Biochemist: The target is a YpsA SLOG family protein from Delftia: MALTLLEHSSSGYVGRTFANATSADLTLAFACDFTTAGEKLTARSAASRLVRLRLQEDADPAESAACVLRAKGVRPLQSVNIAGNGLYTLVQYGWTQARINQWVYDVLKLVHHTADLRAVRSGGQTGVDLAGLVAGCALGLPTTGLFPRGFRQRDAEGTDISRRAEDLRTEITGWVNALRR

The starting design is a 73-residue minibinder: SLDDLSPSEFLRYVLYRRIFRQHYEARGGDAEGVSFAELVEAASQGSPADRAEVAAFADELKAFRDRGDDDLR

This is the structural model for those sequences.
């Protein structure tokens, strides 16, 4: 697994969000709710290099992948930053971590097959960010998680927690093994 | 028009355009501004490997043409 786990110098979410958005060709934001503070921050950070991909029960991964490829146009697409709702938001819409892992993987598999992605990154938050790291690893791509200092996340109950890199690596490996591939 | 393609058809178009542009450039061409139809025609006159790729695409192209969109060529 080509997984790199890094900490931003700030323990807040703002700094690493800007760093992740500016370090990739496009930011792909998956969300049930785009009005959250996190999604507004992502939109400001990515600016014109943002593709919004609404999570819906009847959606087709090919539809989302096509949106990405249409947004890329004639420009090369080598790297993507994965952003979106945290698990604390997703659970309110019936999305589990396992479900968002599978969805992001299905979309990125199509994007990678079509555009030959070279790298995947995310901010490491629960929910979509974590799904991005799982998908990048499962596709055999160089994958970077740039977390707030302390490997901070917010769990499904809305509690801020600090993680250890070793525990995150074990969790991500477990999720990769759980994907339907 | 490319806007008429289903999501899956559009993804396949993008994939094959990338493949044929790569082949065109590998043969010394400059693919900038070259239409998809021109890329396919050049590959059809190319090496046995190039012609095999055109044959593989032809099966995909029949599915696209069932929609009545000839611009995929």
């Amino acid at each position: 697994m080509a997984l790199t786990l890094l900490e931003h110098s700030s323990s807040g979410y703002v700094g690493r969000t800007f760093a992740n958005a500016t370090s990739a060709d496009l930011t792909l934001a998956f969300a049930c709710d785009f009005t959250t503070a996190g999604e507004k921050l992502t939109a400001r950070s990515a600016a014109s290099r943002l593709v919004r991909l609404r999570l819906q029960e009847d959606a087709d991964p090919a539809e989302s992948a096509a949106c990405v490829l249409r947004a890329k146009g004639v420009r090369p697409l080598q790297s993507v930053n994965i952003a979106g709702n945290g698990l604390y938001t997703l659970v309110q819409y019936g999305w589990t971590q396992a479900r968002i892992n599978q969805w992001v993987y299905d979309v990125l598999k199509l994007v990678h097959h079509t555009a030959d992605l070279r790298a995947v990154r995310s901010g490491g938050q629960t929910g979509v960010d974590l799904a991005g790291l799982v998908a990048g690893c499962a596709l055999g791509l160089p994958t970077t998680g740039l977390f707030p200092r302390g490997f901070r996340q917010r769990d499904a109950e809305g509690t801020d927690i600090s993680r250890r890199a070793e525990d995150l690596r074990t969790e991500i490996t477990g999720w990769v093994n759980a994907l339907r591939r | 028009s490319l806007d008429d393609l289903s999501p899956s058809e559009f993804l396949r178009y993008v994939l094959y355009r990338r493949i044929f542009r790569q082949h065109y450039e590998a043969r010394g061409g400059d693919a900038e501004g070259v239409s998809f139809a021109e890329l396919v025609e050049a590959a059809s006159q190319g090496s046995p490997a190039d012609r095999a790729e055109v044959a593989a695409f032809a099966d995909e192209l029949k599915a696209f043409r069932d929609r009545g969109d000839d611009d995929l060529r």

Where do they meet?

Structural biologist: Every structure and binding outcome here is computed rather than measured. Along the binder's first helix, Pro7, Phe10, Leu11, Val14 and Leu15 cover a largely nonpolar target patch that includes Ala62, Ala65, Ala66, Leu69 and Thr114. At its edges, binder Asp3 forms a salt bridge with target Arg70, and binder Arg18 hydrogen-bonds to the backbone of target Thr114.

Biochemist: Each round makes replacements in the best design so far. How would you classify the Phe10Met/Leu11Pro/Leu15Ile variant?

Structural biologist: Strongly affinity-reducing, by prediction. Originally, Phe10 lies against target Ala66, Leu69 and Arg70, Leu11 reaches from target Ala62 to Leu110 and Thr114, and Leu15 also meets Thr114. The variant has no reliable pose. Proline lacks the backbone hydrogen a helix needs, making it a plausible culprit.

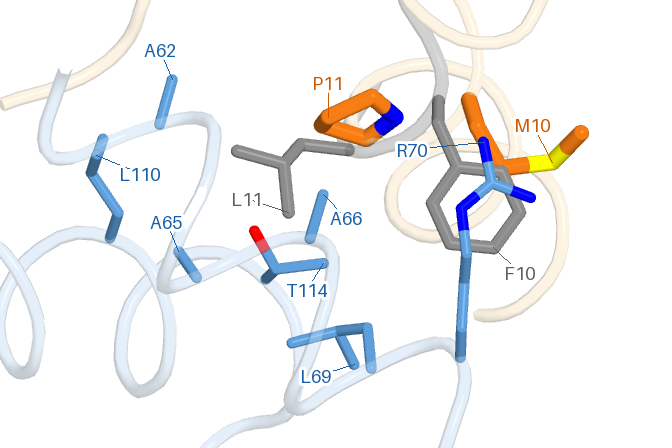
Leu11Pro/Phe10Met is overlaid on the earlier pose near target Ala66, Leu69 and Thr114, with old side chains gray, new ones orange and target residues blue. Each close-up shows one of several predicted models, with close polar atoms joined by dashes; the description keeps to bonds found in a majority of the models.

Biochemist: Is Leu5His/Leu11Pro/Val14Leu enhancing, neutral or detrimental?

Structural biologist: Severely detrimental to predicted affinity. Loop residue Leu5 only grazes target Arg70, whereas Val14 sits against target Leu69 and Thr114. No convincing complex emerges. Proline again falls within the contact helix, though the larger leucine might also crowd the site.

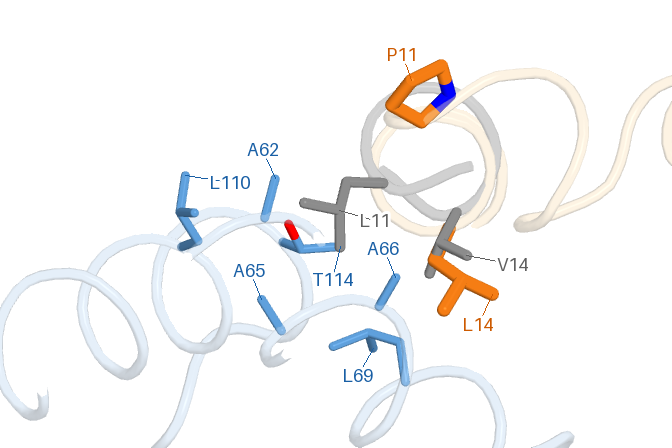
Leu11Pro/Val14Leu is overlaid on the earlier pose beside target Leu69, Leu110 and Thr114.

Biochemist: Does Asp3Asn/Leu11Met/Leu15Ser improve binding?

Structural biologist: No, predicted binding declines sharply, and the placement is uncertain. Asparagine removes the loop charge that pairs with target Arg70, methionine is more flexible than leucine, and serine offers target Thr114 little nonpolar surface. Any of these could contribute.

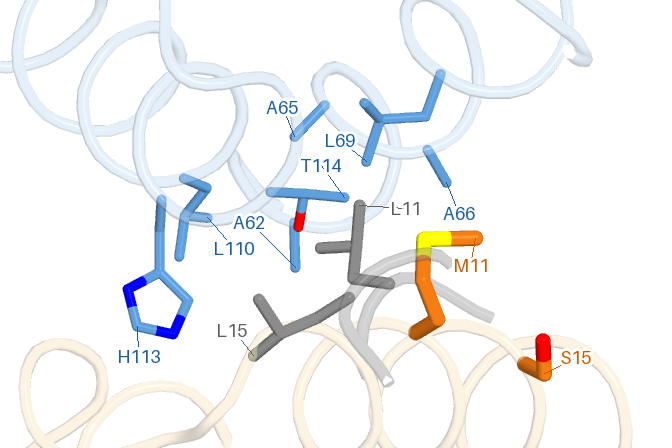
Leu11Met/Leu15Ser appears with target Leu69, His113 and Thr114.

Biochemist: Would Leu2Val/Pro7Ala/Phe10Ile bind less well?

Structural biologist: Yes, far less well in the prediction, with no dependable pose. Loop residue Leu2 merely brushes target Arg70, but Pro7 rests on target Ala62 and Glu63. Shrinking both Pro7 and Phe10 may leave that target helix poorly covered.

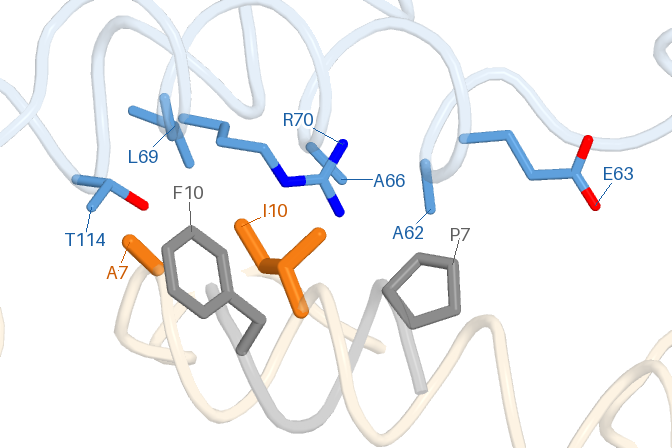
Phe10Ile/Pro7Ala appears with target Ala62, Glu63, Ala66 and Leu69.

Biochemist: How does the Ala63Arg variant classify?

Structural biologist: As affinity-enhancing in the prediction, so it becomes the best design so far. Binder position 63, in the third helix, makes no lasting target contact before or after. The pose shifts and binder Leu11 loses target Leu110, but the contacts don't explain the gain.

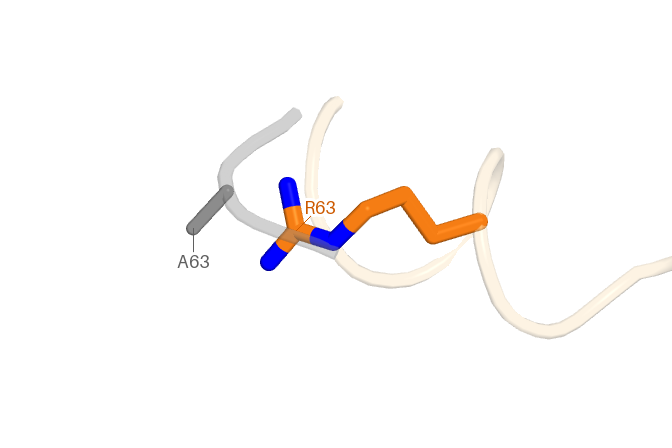
Ala63Arg is shown with the old binder overlaid on the new pose and no target residue near enough to draw.

Biochemist: What is the effect of Phe10Trp/Leu11Ile/Leu72Ala?

Structural biologist: Highly detrimental to computed affinity, leaving no trustworthy pose. Leu72, in the binder's tail, lies against target Gly73 and Val74, which alanine may not reach. Bulky tryptophan and beta-branched isoleucine could also disturb the first helix's fit around target Leu69.

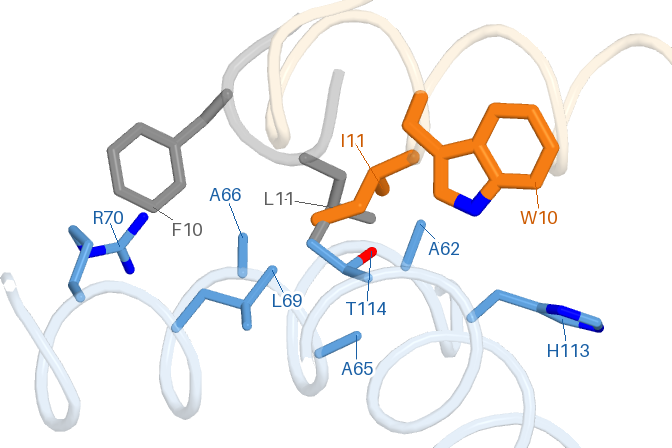
Leu11Ile/Phe10Trp appears with target Ala65, Ala66, Leu69 and Arg70.

Biochemist: Is binding improved with Pro7Val/Val14Gln/Leu15Arg?

Structural biologist: No, modelled binding falls steeply. Both Val14 and Leu15, nonpolar partners of target Thr114, become polar, while the proline ring beside target Ala62 disappears. Without a credible pose, the cause stays open.

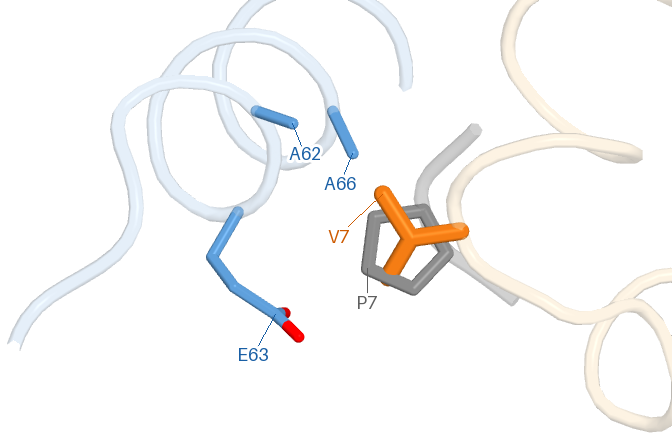
Pro7Val appears with target Ala62, Glu63 and Ala66.

Biochemist: Would Pro7Val/Leu15Arg/His23Ala bind more weakly?

Structural biologist: Yes, it is expected to bind much more weakly, and its placement is unresolved. His23, further along the first helix, has no persistent target contact. Suspicion falls on the interface replacements shared with the previous round, though neither is isolated here.

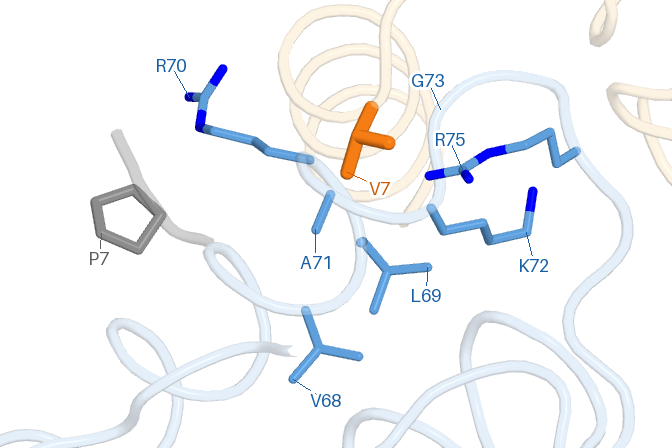
Pro7Val is overlaid on the earlier pose, with target Leu69, Arg70 and Lys72 drawn.

Biochemist: How would you class Leu2Phe/Leu11Lys/Val14Met?

Structural biologist: As greatly reducing predicted affinity, with no clear binding mode. In the best design so far, Leu2 hydrogen-bonds through its backbone to target Arg70, which phenylalanine could in principle also do. Lysine seems the likelier problem, bringing charge into the patch around target Ala65 and Leu69.

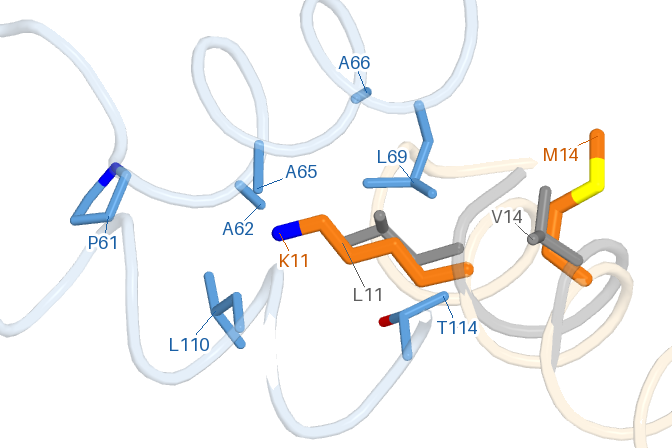
Leu11Lys/Val14Met is overlaid on the earlier pose near target Ala65, Leu69 and Thr114.

Biochemist: Is Pro7Val alone enhancing, neutral or detrimental?

Structural biologist: Very detrimental, by prediction. Proline's packing on target Ala62 and Glu63 gives way to an uncertain pose. Its rigid ring may help set the start of the helix, at least in this sequence background.

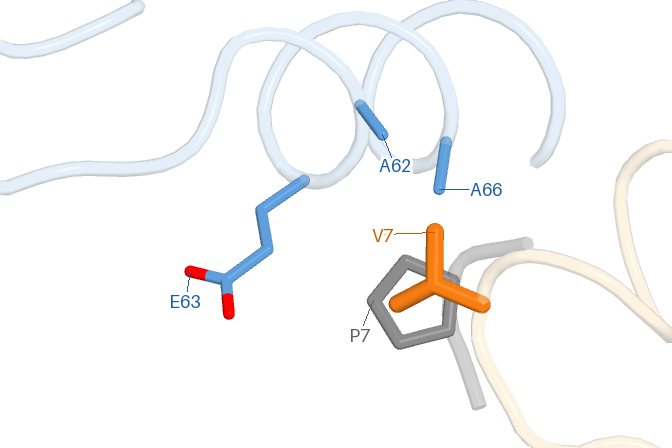
Pro7Val is shown beside target Ala62, Glu63 and Ala66.

Biochemist: Does Val14Gln/Leu15Arg/Arg65Ala bind better?

Structural biologist: No, predicted binding is on a par, so it isn't kept. Arg15 retains leucine's contact with target Thr114 and adds hydrogen bonds to the backbone and side chain of target His113. However, Gln14 loses target Leu69 and only skims Thr114, and binder Leu2 loses its hydrogen bond. Gains and losses may cancel. Binder position 65, in the third helix, has no steady contact either way.

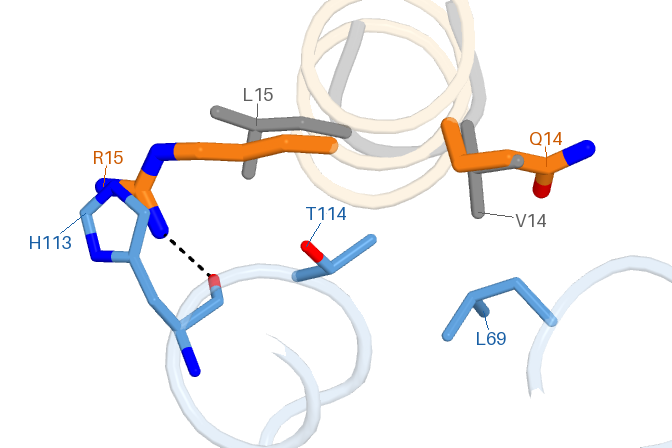
Leu15Arg/Val14Gln appears with target Leu69, His113 and Thr114.

Biochemist: Would Pro7Val/Val14Gln/Arg65Ala bind less well?

Structural biologist: No, it is predicted to bind better, and all three replacements carry forward. Val7 keeps proline's partners. Gln14 still packs against target Leu69, and its amide hydrogen-bonds to target Lys72 and the backbone of Leu69 and Gly73, which valine's side chain cannot do. Binder Arg21, Gln22 and Asp69 gain contacts with target Pro76, Asp116 and Val74, respectively. Meanwhile, binder Leu2 loses its hydrogen bond, and Leu11 loses target Ala62 and Thr114.

Ala65 still makes no steady contact. Since Pro7Val alone is harmful, the benefit appears to depend on the combination.

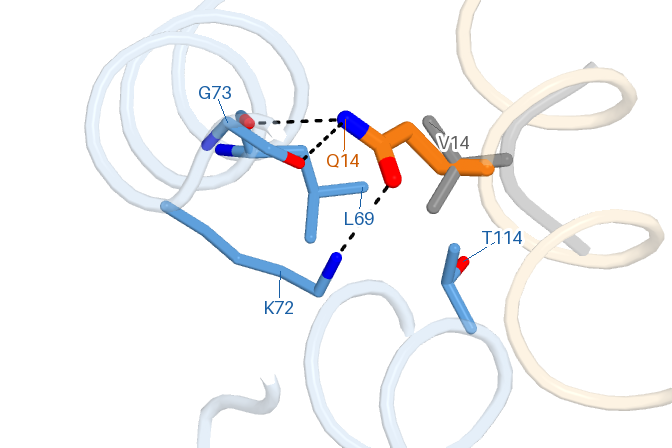
Val14Gln appears with target Leu69, Lys72, Gly73 and Thr114.

Biochemist: Where does Leu15Arg/Phe57His/Arg73Lys fall?

Structural biologist: It enhances predicted affinity and becomes the best design so far. Arg15 rests on target Thr114 as leucine does, presumably through its aliphatic stem. Binder position 57, in the third helix, has no regular target partner, and tail position 73 still just brushes target Val74 and Arg75. These unchanged contacts leave the gain unexplained.

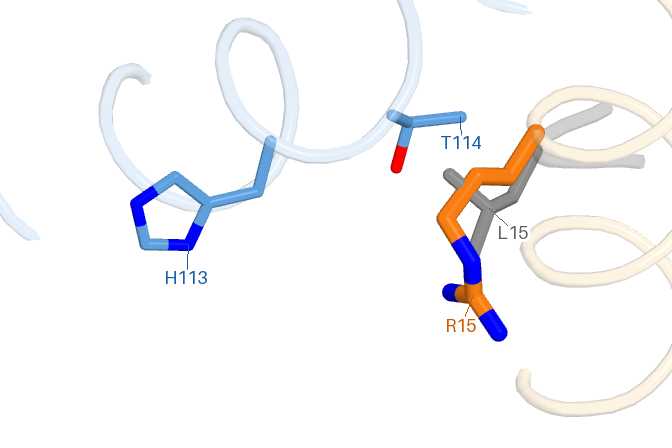
Leu15Arg appears with target His113 and Thr114.

Biochemist: What does Phe10Met/Arg15Phe/Lys73Leu do to affinity?

Structural biologist: The computed effect is strongly detrimental, with no reliable pose. Methionine gives up the flat ring against target Ala66, Leu69 and Arg70, while phenylalanine puts a rigid ring beside target Thr114. Either could matter more than the lightly engaged tail position.

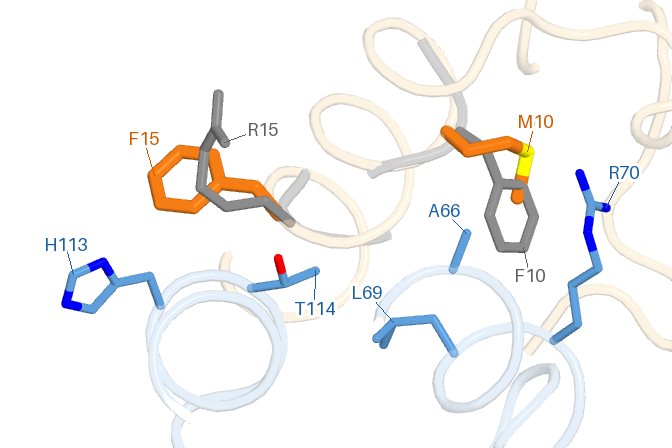
Arg15Phe/Phe10Met is overlaid on the earlier pose near target Ala66, Leu69 and Thr114.

Biochemist: Does Phe10Tyr/Arg15Lys/Leu72Ile improve binding?

Structural biologist: No, predicted binding declines. Tyr10 keeps target Leu69 and Arg70 but loses Ala66, perhaps because its hydroxyl suits that nonpolar spot poorly. Ile72 loses target Gly73 and scarcely reaches Val74, while Lys15 preserves the contact with target Thr114. Thinner packing plausibly explains the decline.

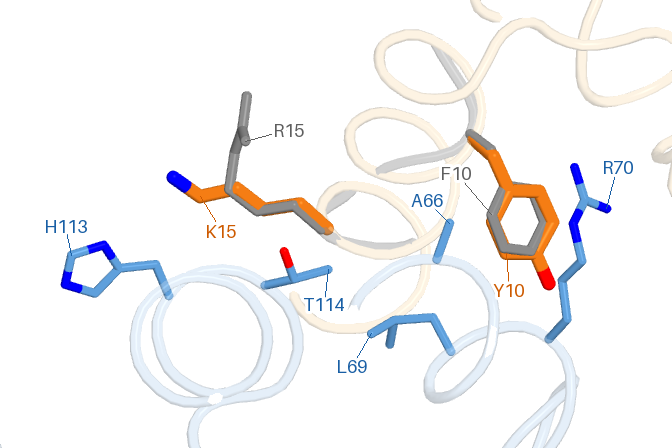
Phe10Tyr/Arg15Lys appears with target Ala66, Leu69, Arg70 and Thr114.

Biochemist: Would Asp3Thr/Leu5Phe/Arg18Met bind less well?

Structural biologist: Yes, far less well by prediction, and no pose is convincing. Arg18 hydrogen-bonds to the backbone of target His113 and Thr114 and lies against Ala115 and Asp116. Methionine's side chain cannot donate those bonds, and threonine cannot form Asp3's salt bridge. Losing both polar anchors probably matters more than enlarging the peripheral Leu5.

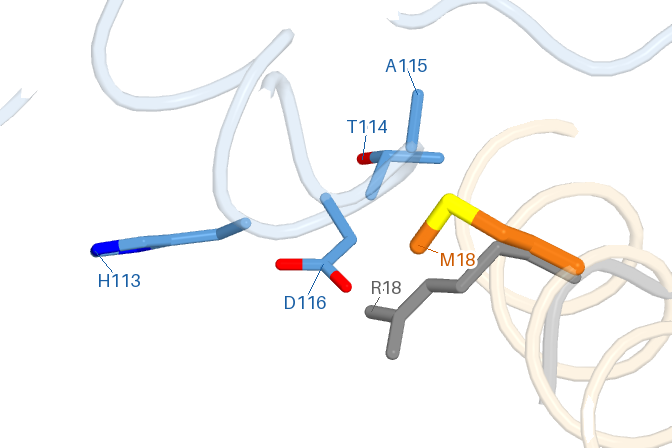
Arg18Met is overlaid on the earlier pose beside target His113, Thr114, Ala115 and Asp116.

Biochemist: Which design is best overall?

Structural biologist: The one carrying Pro7Val/Val14Gln/Leu15Arg/Phe57His/Ala63Arg/Arg65Ala/Arg73Lys, which has a confidently modelled interface and is predicted to bind far better than the start: SLDDLSVSEFLRYQRYRRIFRQHYEARGGDAEGVSFAELVEAASQGSPADRAEVAAHADELKRFADRGDDDLK

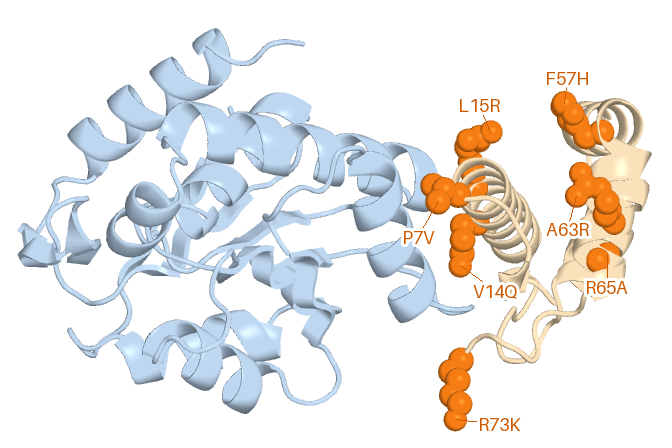
The whole final complex shows the target in pale blue, the binder in pale orange and side chains that differ from the start as orange spheres.

Biochemist: What does this target want from a binder?

Structural biologist: The predictions favor a helix with a nonpolar center and polar edges. Binder Phe10 and Leu11 cover the target's alanines and Leu69. Binder Asp3 supplies negative charge for target Arg70, while binder Gln14, Arg18 and Gln22 hydrogen-bond to the target's backbone or polar residues. Position 15 accommodates leucine or arginine against target Thr114, and binder Arg17, Arg21, Asp69 and Leu72 pack along the target loop from Gly73 to Pro76. Position 7 takes proline, or valine when accompanied by Gln14 and Ala65.

The predictions argue against proline or charge at position 11, replacing Phe10 or Leu72, and removing the polar anchors, although those warnings all come from combined replacements.